Designing a minibinder against Csx16

The target was Csx16, a CRISPR-associated protein from Gammaproteobacteria. Its site comprised an exposed strand edge, a neighboring helix and nearby polar loops, and the starting binder was a 94-residue miniprotein. All structures and outcomes here came from computer prediction, with no experimental confirmation.

Target sequence: MSKTLFVSRHPATIEWAKMKGLAIDAWVEHLDESVLLNHGDHIIGTLPINIVEALNSKGVMYSHFSLDLKKELRGKELTMEELLSCQPRLDGYTVTRMV

Starting binder: SEVIPEIPVDPDEEEDELEELEKNGIEYEIDENNNVVIIIDGEEIRVARSIFRSLLRFARKARGYLRVRRSGDYVTIEVIDKNGNPVYRVTVPQ

In silico complex, binder last:
């Protein structure tokens, strides 16, 4: 049975995902060896393209959590109010390693 | 020679993703869903801002550039290394 994991360390992002009613099977702060992933699983996060490629190569789908991060908000932990002002959204992406 | 938009990347200076576009004179907008909309050769290319930043980071590491192509309903953005070889391809539905 496929599962959906939300990967984030940011409390406001997690709070946002819960408010949106996303069907999340597990919440993790980071992907490591202990996180078992199978073909057909779905990862939501803000991962760099090399990690997304590794996921996609295993048949794991990826949705990217996006913000329009204002310059004055860069590098800080956002409150929920601040996060909402940055137009949070999810979009699907596929990354392929070229030979 | 293929007519494919290329986005130069400064390998020696880490710039914010929008500053990189501005530095290269590339027109862009931020849409209602906060995507970076890159306007090049009359085409609009939508990509999440943080994905675009990741693309730039890897292009810098490869001392290369980004190459953009449209295939129907999809856009691909490729990281091209210093030898002209693609390393990563990101496929984005438009």

In the starting model, the binder's sixth strand paired with the backbone of target Thr94, Thr96 and Met98. Its second helix lay against target Ile49, Asn50, His64 and Tyr93, while its second strand reached target Asp68, Gln87 and Arg89. Each variant was made from the best design so far and compared with it, and all substitutions were in the binder.

1. N34G ranked better and was carried forward. In the second strand, Asn34 had hydrogen-bonded to target Asp68 and the backbone of Cys86, packed against Asp68 and Gln87, and bonded through its own backbone to Arg89. Glycine only grazed Asp68 and Arg89. Lost contacts could hardly explain a gain, but glycine may have relieved crowding or backbone strain.

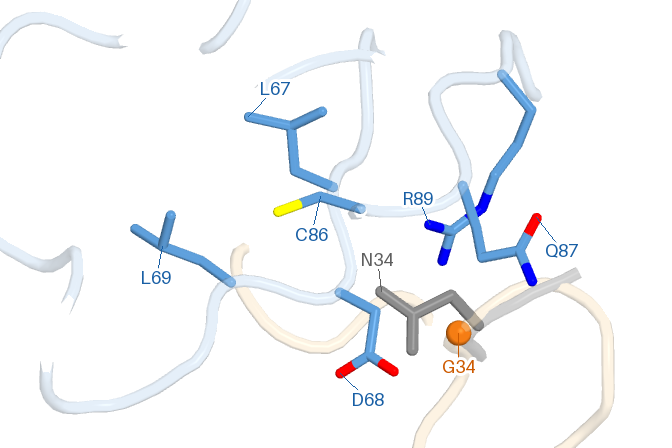
N34G near target Asp68, Gln87 and Arg89, with the old side chain gray, the new one orange and target residues blue. The close-ups each come from a single predicted structure, whose polar contacts are dashed; the text counts only contacts that most of the models share.

2. E19K, G34K and F58T together gave a poorer predicted binder. Position 19, in the first helix, made no steady contact either way. Lys34 packed against target Asp68 and Gln87 and regained the backbone bond to Arg89. In the second helix, Phe58 had covered target Ile49 and Asn50, whereas threonine reached only Ile49, and binder Val90 shifted from target Tyr93 to Ile49. Either bulk at 34 or the missing ring at 58 could have been responsible.

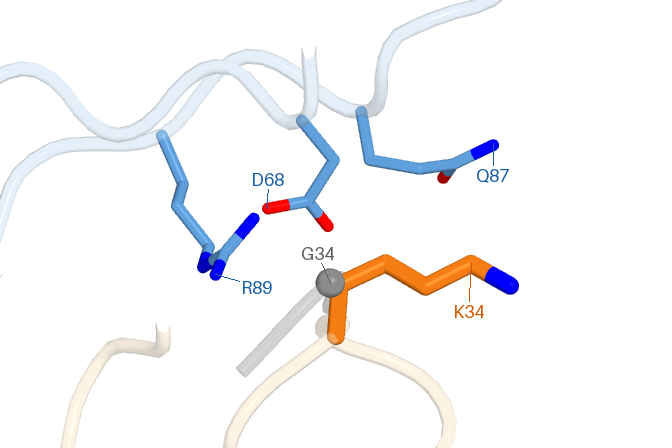
G34K beside target Asp68, Gln87 and Arg89.

3. R49F ranked far worse. Binder Arg49, in the second helix, had sat close to the like charge of target Arg74, and phenylalanine barely reached Leu67 and Arg74. Any relief from repulsion brought no net benefit, perhaps because a hydrophobic ring was ill suited to this charged patch.

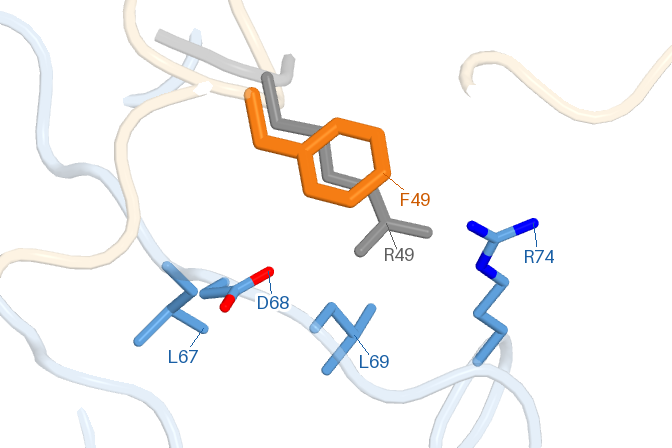
R49F with target Leu67, Asp68 and Arg74.

4. V90W made a far poorer predicted binder. Val90, in the sixth strand, had nestled against target Tyr93 and Val95, but with tryptophan the binder could not be placed reliably. The indole was probably too large to fit beneath the paired strands.

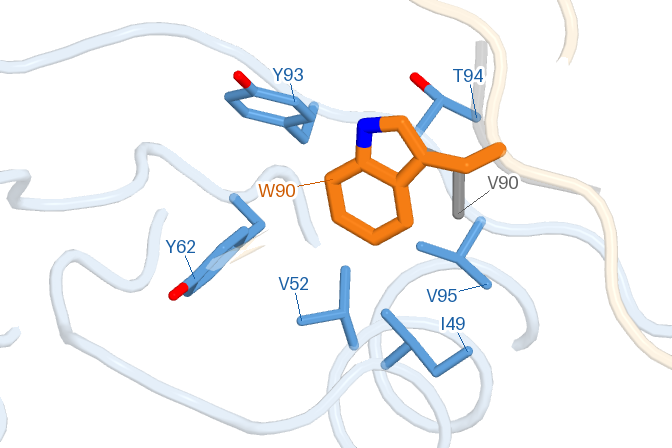
V90W, laid onto the earlier design's pose, among target Ile49, Tyr62, Tyr93 and Val95.

5. With I51M the design ranked better, and the substitution was kept. Methionine, in the second helix, packed against target His64 and Tyr93 just as isoleucine had. Binder Leu55 gained contact with target Ile49, while Val90 lost Tyr93. The flexible, unbranched side chain may have fitted the two rings more comfortably and let the helix settle.

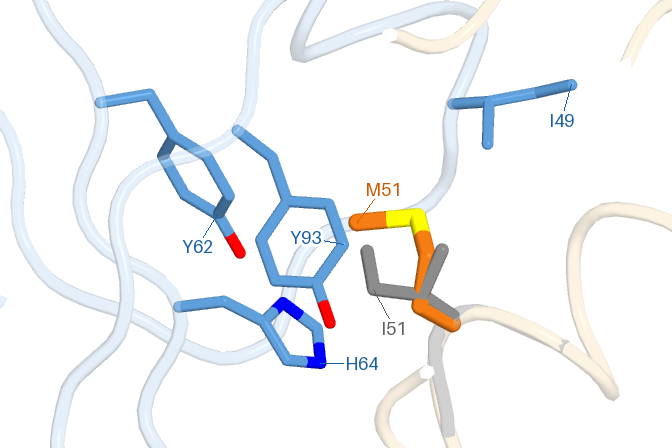
I51M beside target His64 and Tyr93.

6. A48L ranked far worse. Ala48, in the loop before the second helix, had rested on target Tyr93 and hydrogen-bonded to it through the binder's backbone. The leucine variant had no dependable pose, suggesting that this close approach left little room for a larger side chain.

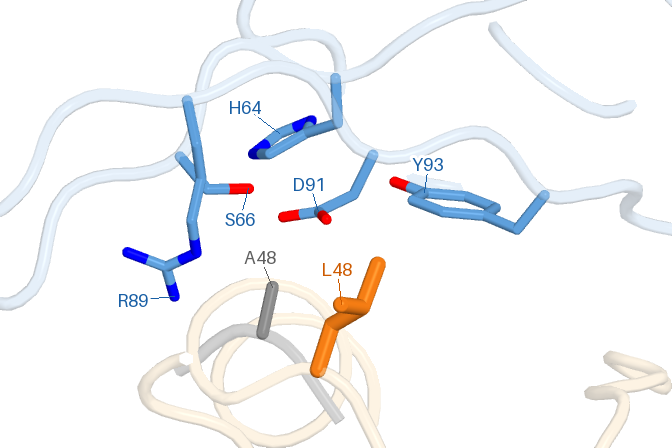
A48L among target His64, Ser66, Asp91 and Tyr93.

7. Combining S50V, F58H and Y88R produced a far poorer predicted binder. Ser50, in the second helix, had hydrogen-bonded to target His64, and Phe58 had covered Ile49 and Asn50. Tyr88, in the sixth strand, had spanned target Ile49, Asn50, Glu53, Val95 and Arg97. No convincing pose remained. Losing the hydroxyl or making either aromatic position more polar could have hurt, but the effects were inseparable.

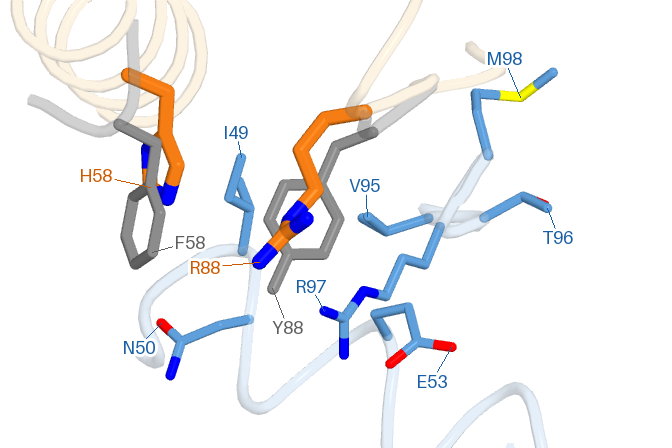
Y88R and F58H near target Ile49, Asn50, Glu53, Val95 and Arg97.

8. R49Q ranked far worse. Glutamine removed the like charge near target Arg74 and packed against Asp68. Binder Asp16 switched its salt bridge from target Arg74 to Lys71, Phe58 gained Pro48, and Leu55 lost Ile49. Since both polar and aromatic replacements fared badly, arginine's charge may have mattered for nearby target Asp68, its salt-bridge partner in the starting model.

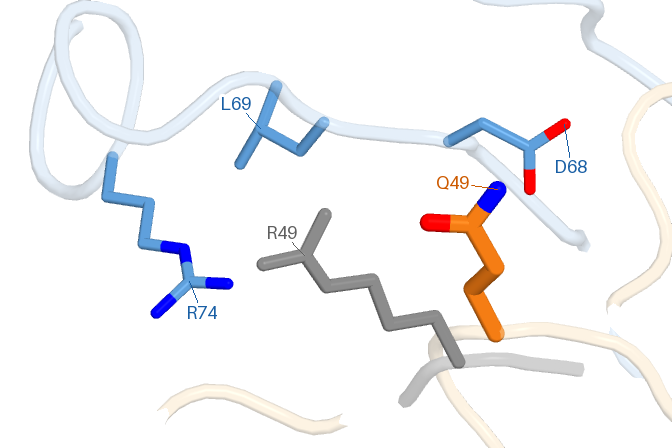
R49Q with target Asp68, Leu69 and Arg74.

9. V47L, L55V and V87L yielded a better predicted binder, and all three were carried forward. In the third strand, Leu47 packed against target Tyr93, which valine had only brushed, while binder Ala48 lost its packing there. Val55, in the second helix, made less contact with target Ile49 than leucine had. In the sixth strand, Leu87 preserved the backbone pairing with target Met98. Leu47's longer reach was a plausible contributor, though it was not tested alone.

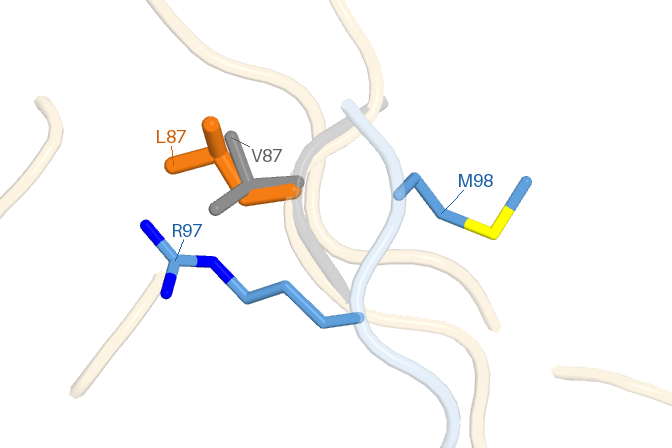
V87L beside target Arg97 and Met98.

10. The variant with G34K, A48L and V90I ranked far worse. Lys34 packed against target Asp68, and Ile90 added Tyr93 to valine's contact with Val95. Leu48 pressed against target His64, Ser66 and Asp91 but lost the backbone bond to Tyr93. Binder Asn35, Leu47 and Met51 also lost their contacts with target Arg89, Tyr93 and His64, respectively. A48L was the likeliest cause, given its earlier result alone, so V90I could not be judged.

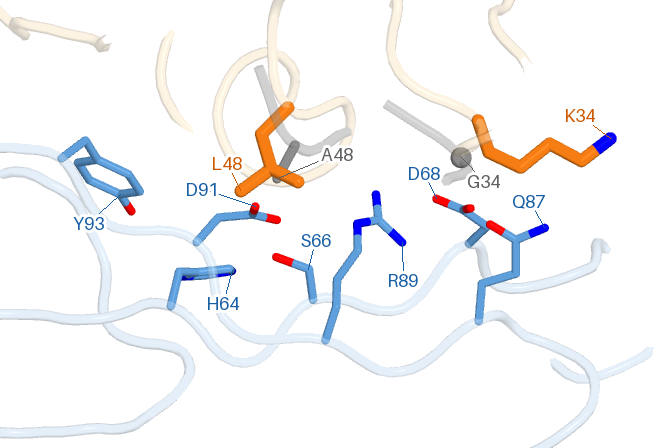
A48L and G34K with target His64, Ser66, Asp68, Arg89 and Tyr93.

11. E32Q, V55M and F58W left the ranking about the same and were not adopted. Loop position 32 still only skimmed target Gln87, as position 55 did Ile49. Trp58 retained the packing on target Ile49 and Asn50 and added a hydrogen bond to Asn50, while binder Leu47 lost Tyr93. A larger ring appeared to be tolerated in this combination.

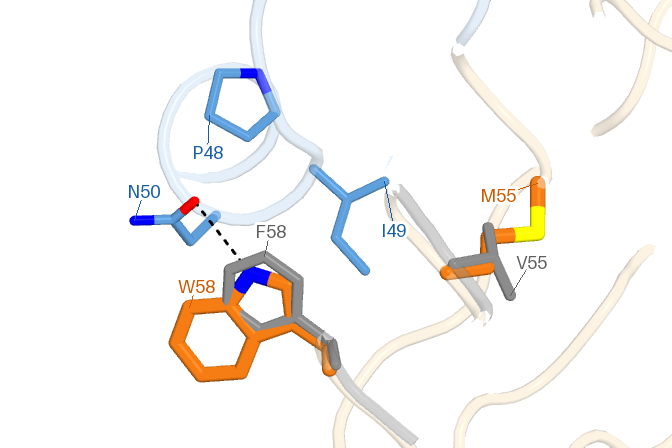
F58W and V55M beside target Pro48, Ile49 and Asn50.

12. E32Q alone also ranked about the same and was set aside. Glutamate and glutamine both scarcely touched target Gln87, so charge at this peripheral position seemed unimportant.

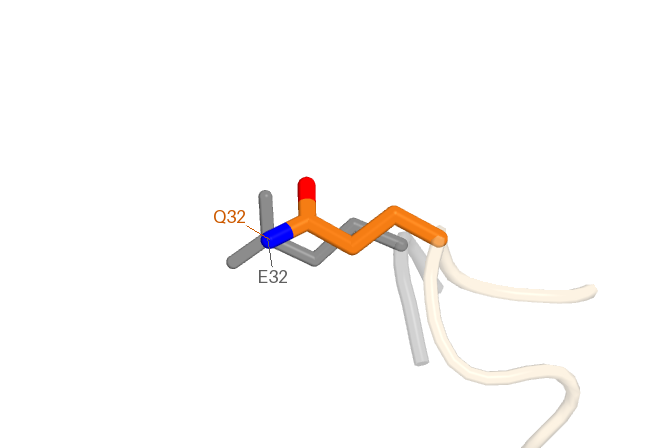
E32Q, with no target residue close enough to be drawn.

13. F58A was a poorer predicted binder. Alanine kept contact with target Ile49 but could not reach Asn50. Binder Ser54 lost its hydrogen bond to the backbone of target Ile49, Leu47 lost Tyr93, and Asp16 gained contact with Lys71. The aromatic ring had probably helped seat the binder's helix against the target's.

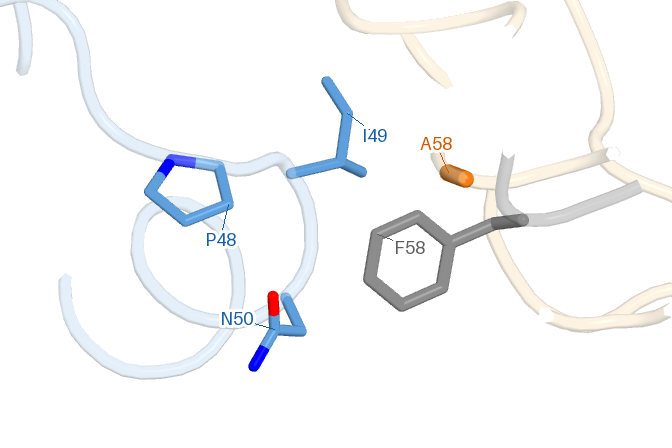
F58A near target Pro48, Ile49 and Asn50.

14. E15K, I45M and P93A together ranked better and were kept. Neither loop position 15 nor position 45, in the third strand, contacted the target steadily before or after. In the sixth strand, alanine gave up proline's glancing contact with target Gly92, while binder Val90 regained Tyr93. Removing proline may have relaxed the strand, but the contacts did little to explain the gain or assign it to one substitution.

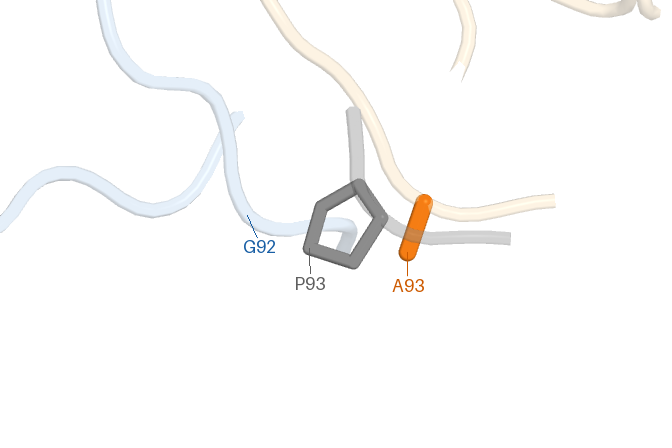
P93A beside target Gly92.

15. The reversion G34N gave a poorer predicted binder. Where glycine had made only faint contacts, asparagine packed against and hydrogen-bonded to target Asp68. Binder Arg49 also no longer lay near target Arg74. Both changes looked favorable, so the result again suggested a steric or backbone preference for glycine.

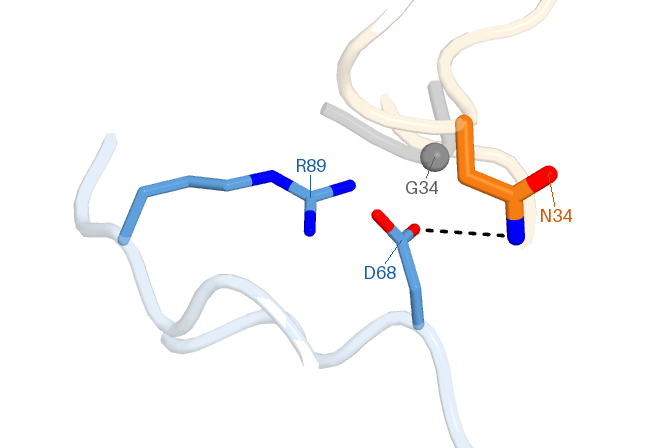
G34N with target Asp68 and Arg89.

16. G34R, R57A and R89I ranked worse as a set. Arg34 formed a salt bridge with target Asp68, packed against it and Gln87, and made a backbone bond to Arg89, although binder Asn33 lost its packing on that arginine. In the second helix, Ala57 dropped a marginal contact with target Pro48. In the sixth strand, Ile89 preserved both the backbone pairing with target Thr96 and the packing on Met98. The result fitted a preference for glycine at 34 without isolating it.

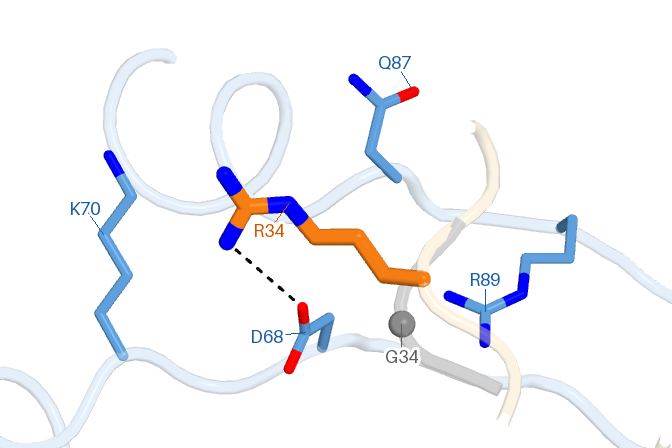
G34R among target Asp68, Lys70, Gln87 and Arg89.

17. N33Y made no appreciable difference to the ranking and was not retained. At this loop position, tyrosine and asparagine each packed against target Arg89 and bonded to it through the binder's backbone, an interaction that apparently depended little on the side chain.

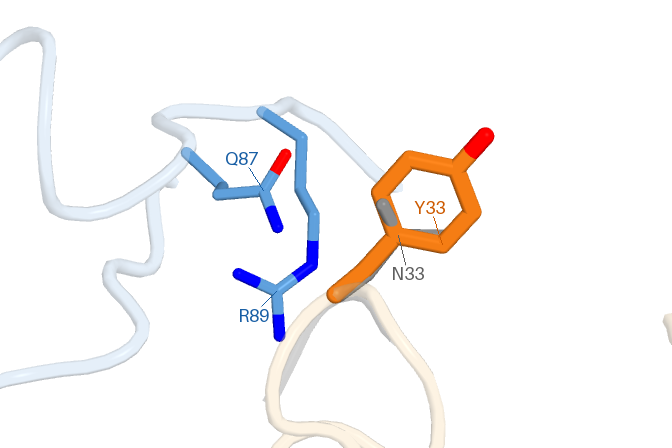
N33Y beside target Gln87 and Arg89.

The best design overall was variant 14, which carried E15K, N34G, I45M, V47L, I51M, L55V, V87L and P93A. It was a far better predicted binder than the starting design, with a confidently modelled interface.

Final binder: SEVIPEIPVDPDEEKDELEELEKNGIEYEIDENGNVVIIIDGEEMRLARSMFRSVLRFARKARGYLRVRRSGDYVTIEVIDKNGNPLYRVTVAQ

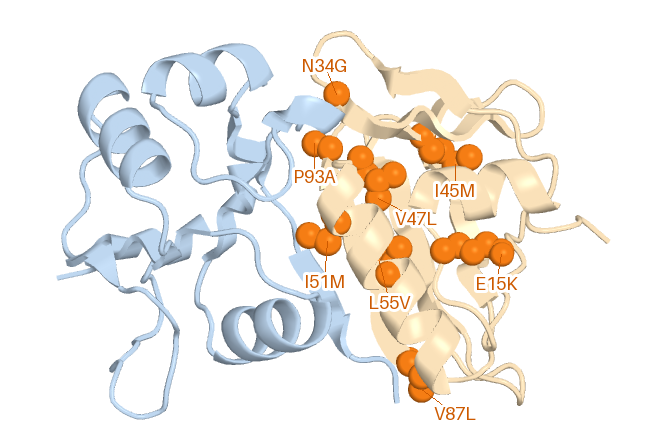
The final complex, with the target pale blue, the binder pale orange and side chains that differ from the start as orange spheres.

Against this target, the predictions favored a binder strand whose residues 87, 89 and 91 paired with the backbone of target Met98, Thr96 and Thr94. Beside it, they favored compact Val90 against target Tyr93 and Val95, flexible Met51 against His64 and Tyr93, and an aromatic residue at 58 over Ile49 and Asn50. The best design also retained Tyr88 across the target's helix and strand, and hydrogen bonds from Ser50 and Ser54, although none of these residues was tested alone.

At the polar end of the site, the predictions favored glycine at binder position 34, alanine at 48 and arginine at 49, despite its like-charged neighbor. They argued against bulk at 48, tryptophan at 90, a small residue at 58 and neutral replacements at 49. They also gave no support for adding a side chain at 34 to engage target Asp68, even one that offered a hydrogen bond or salt bridge.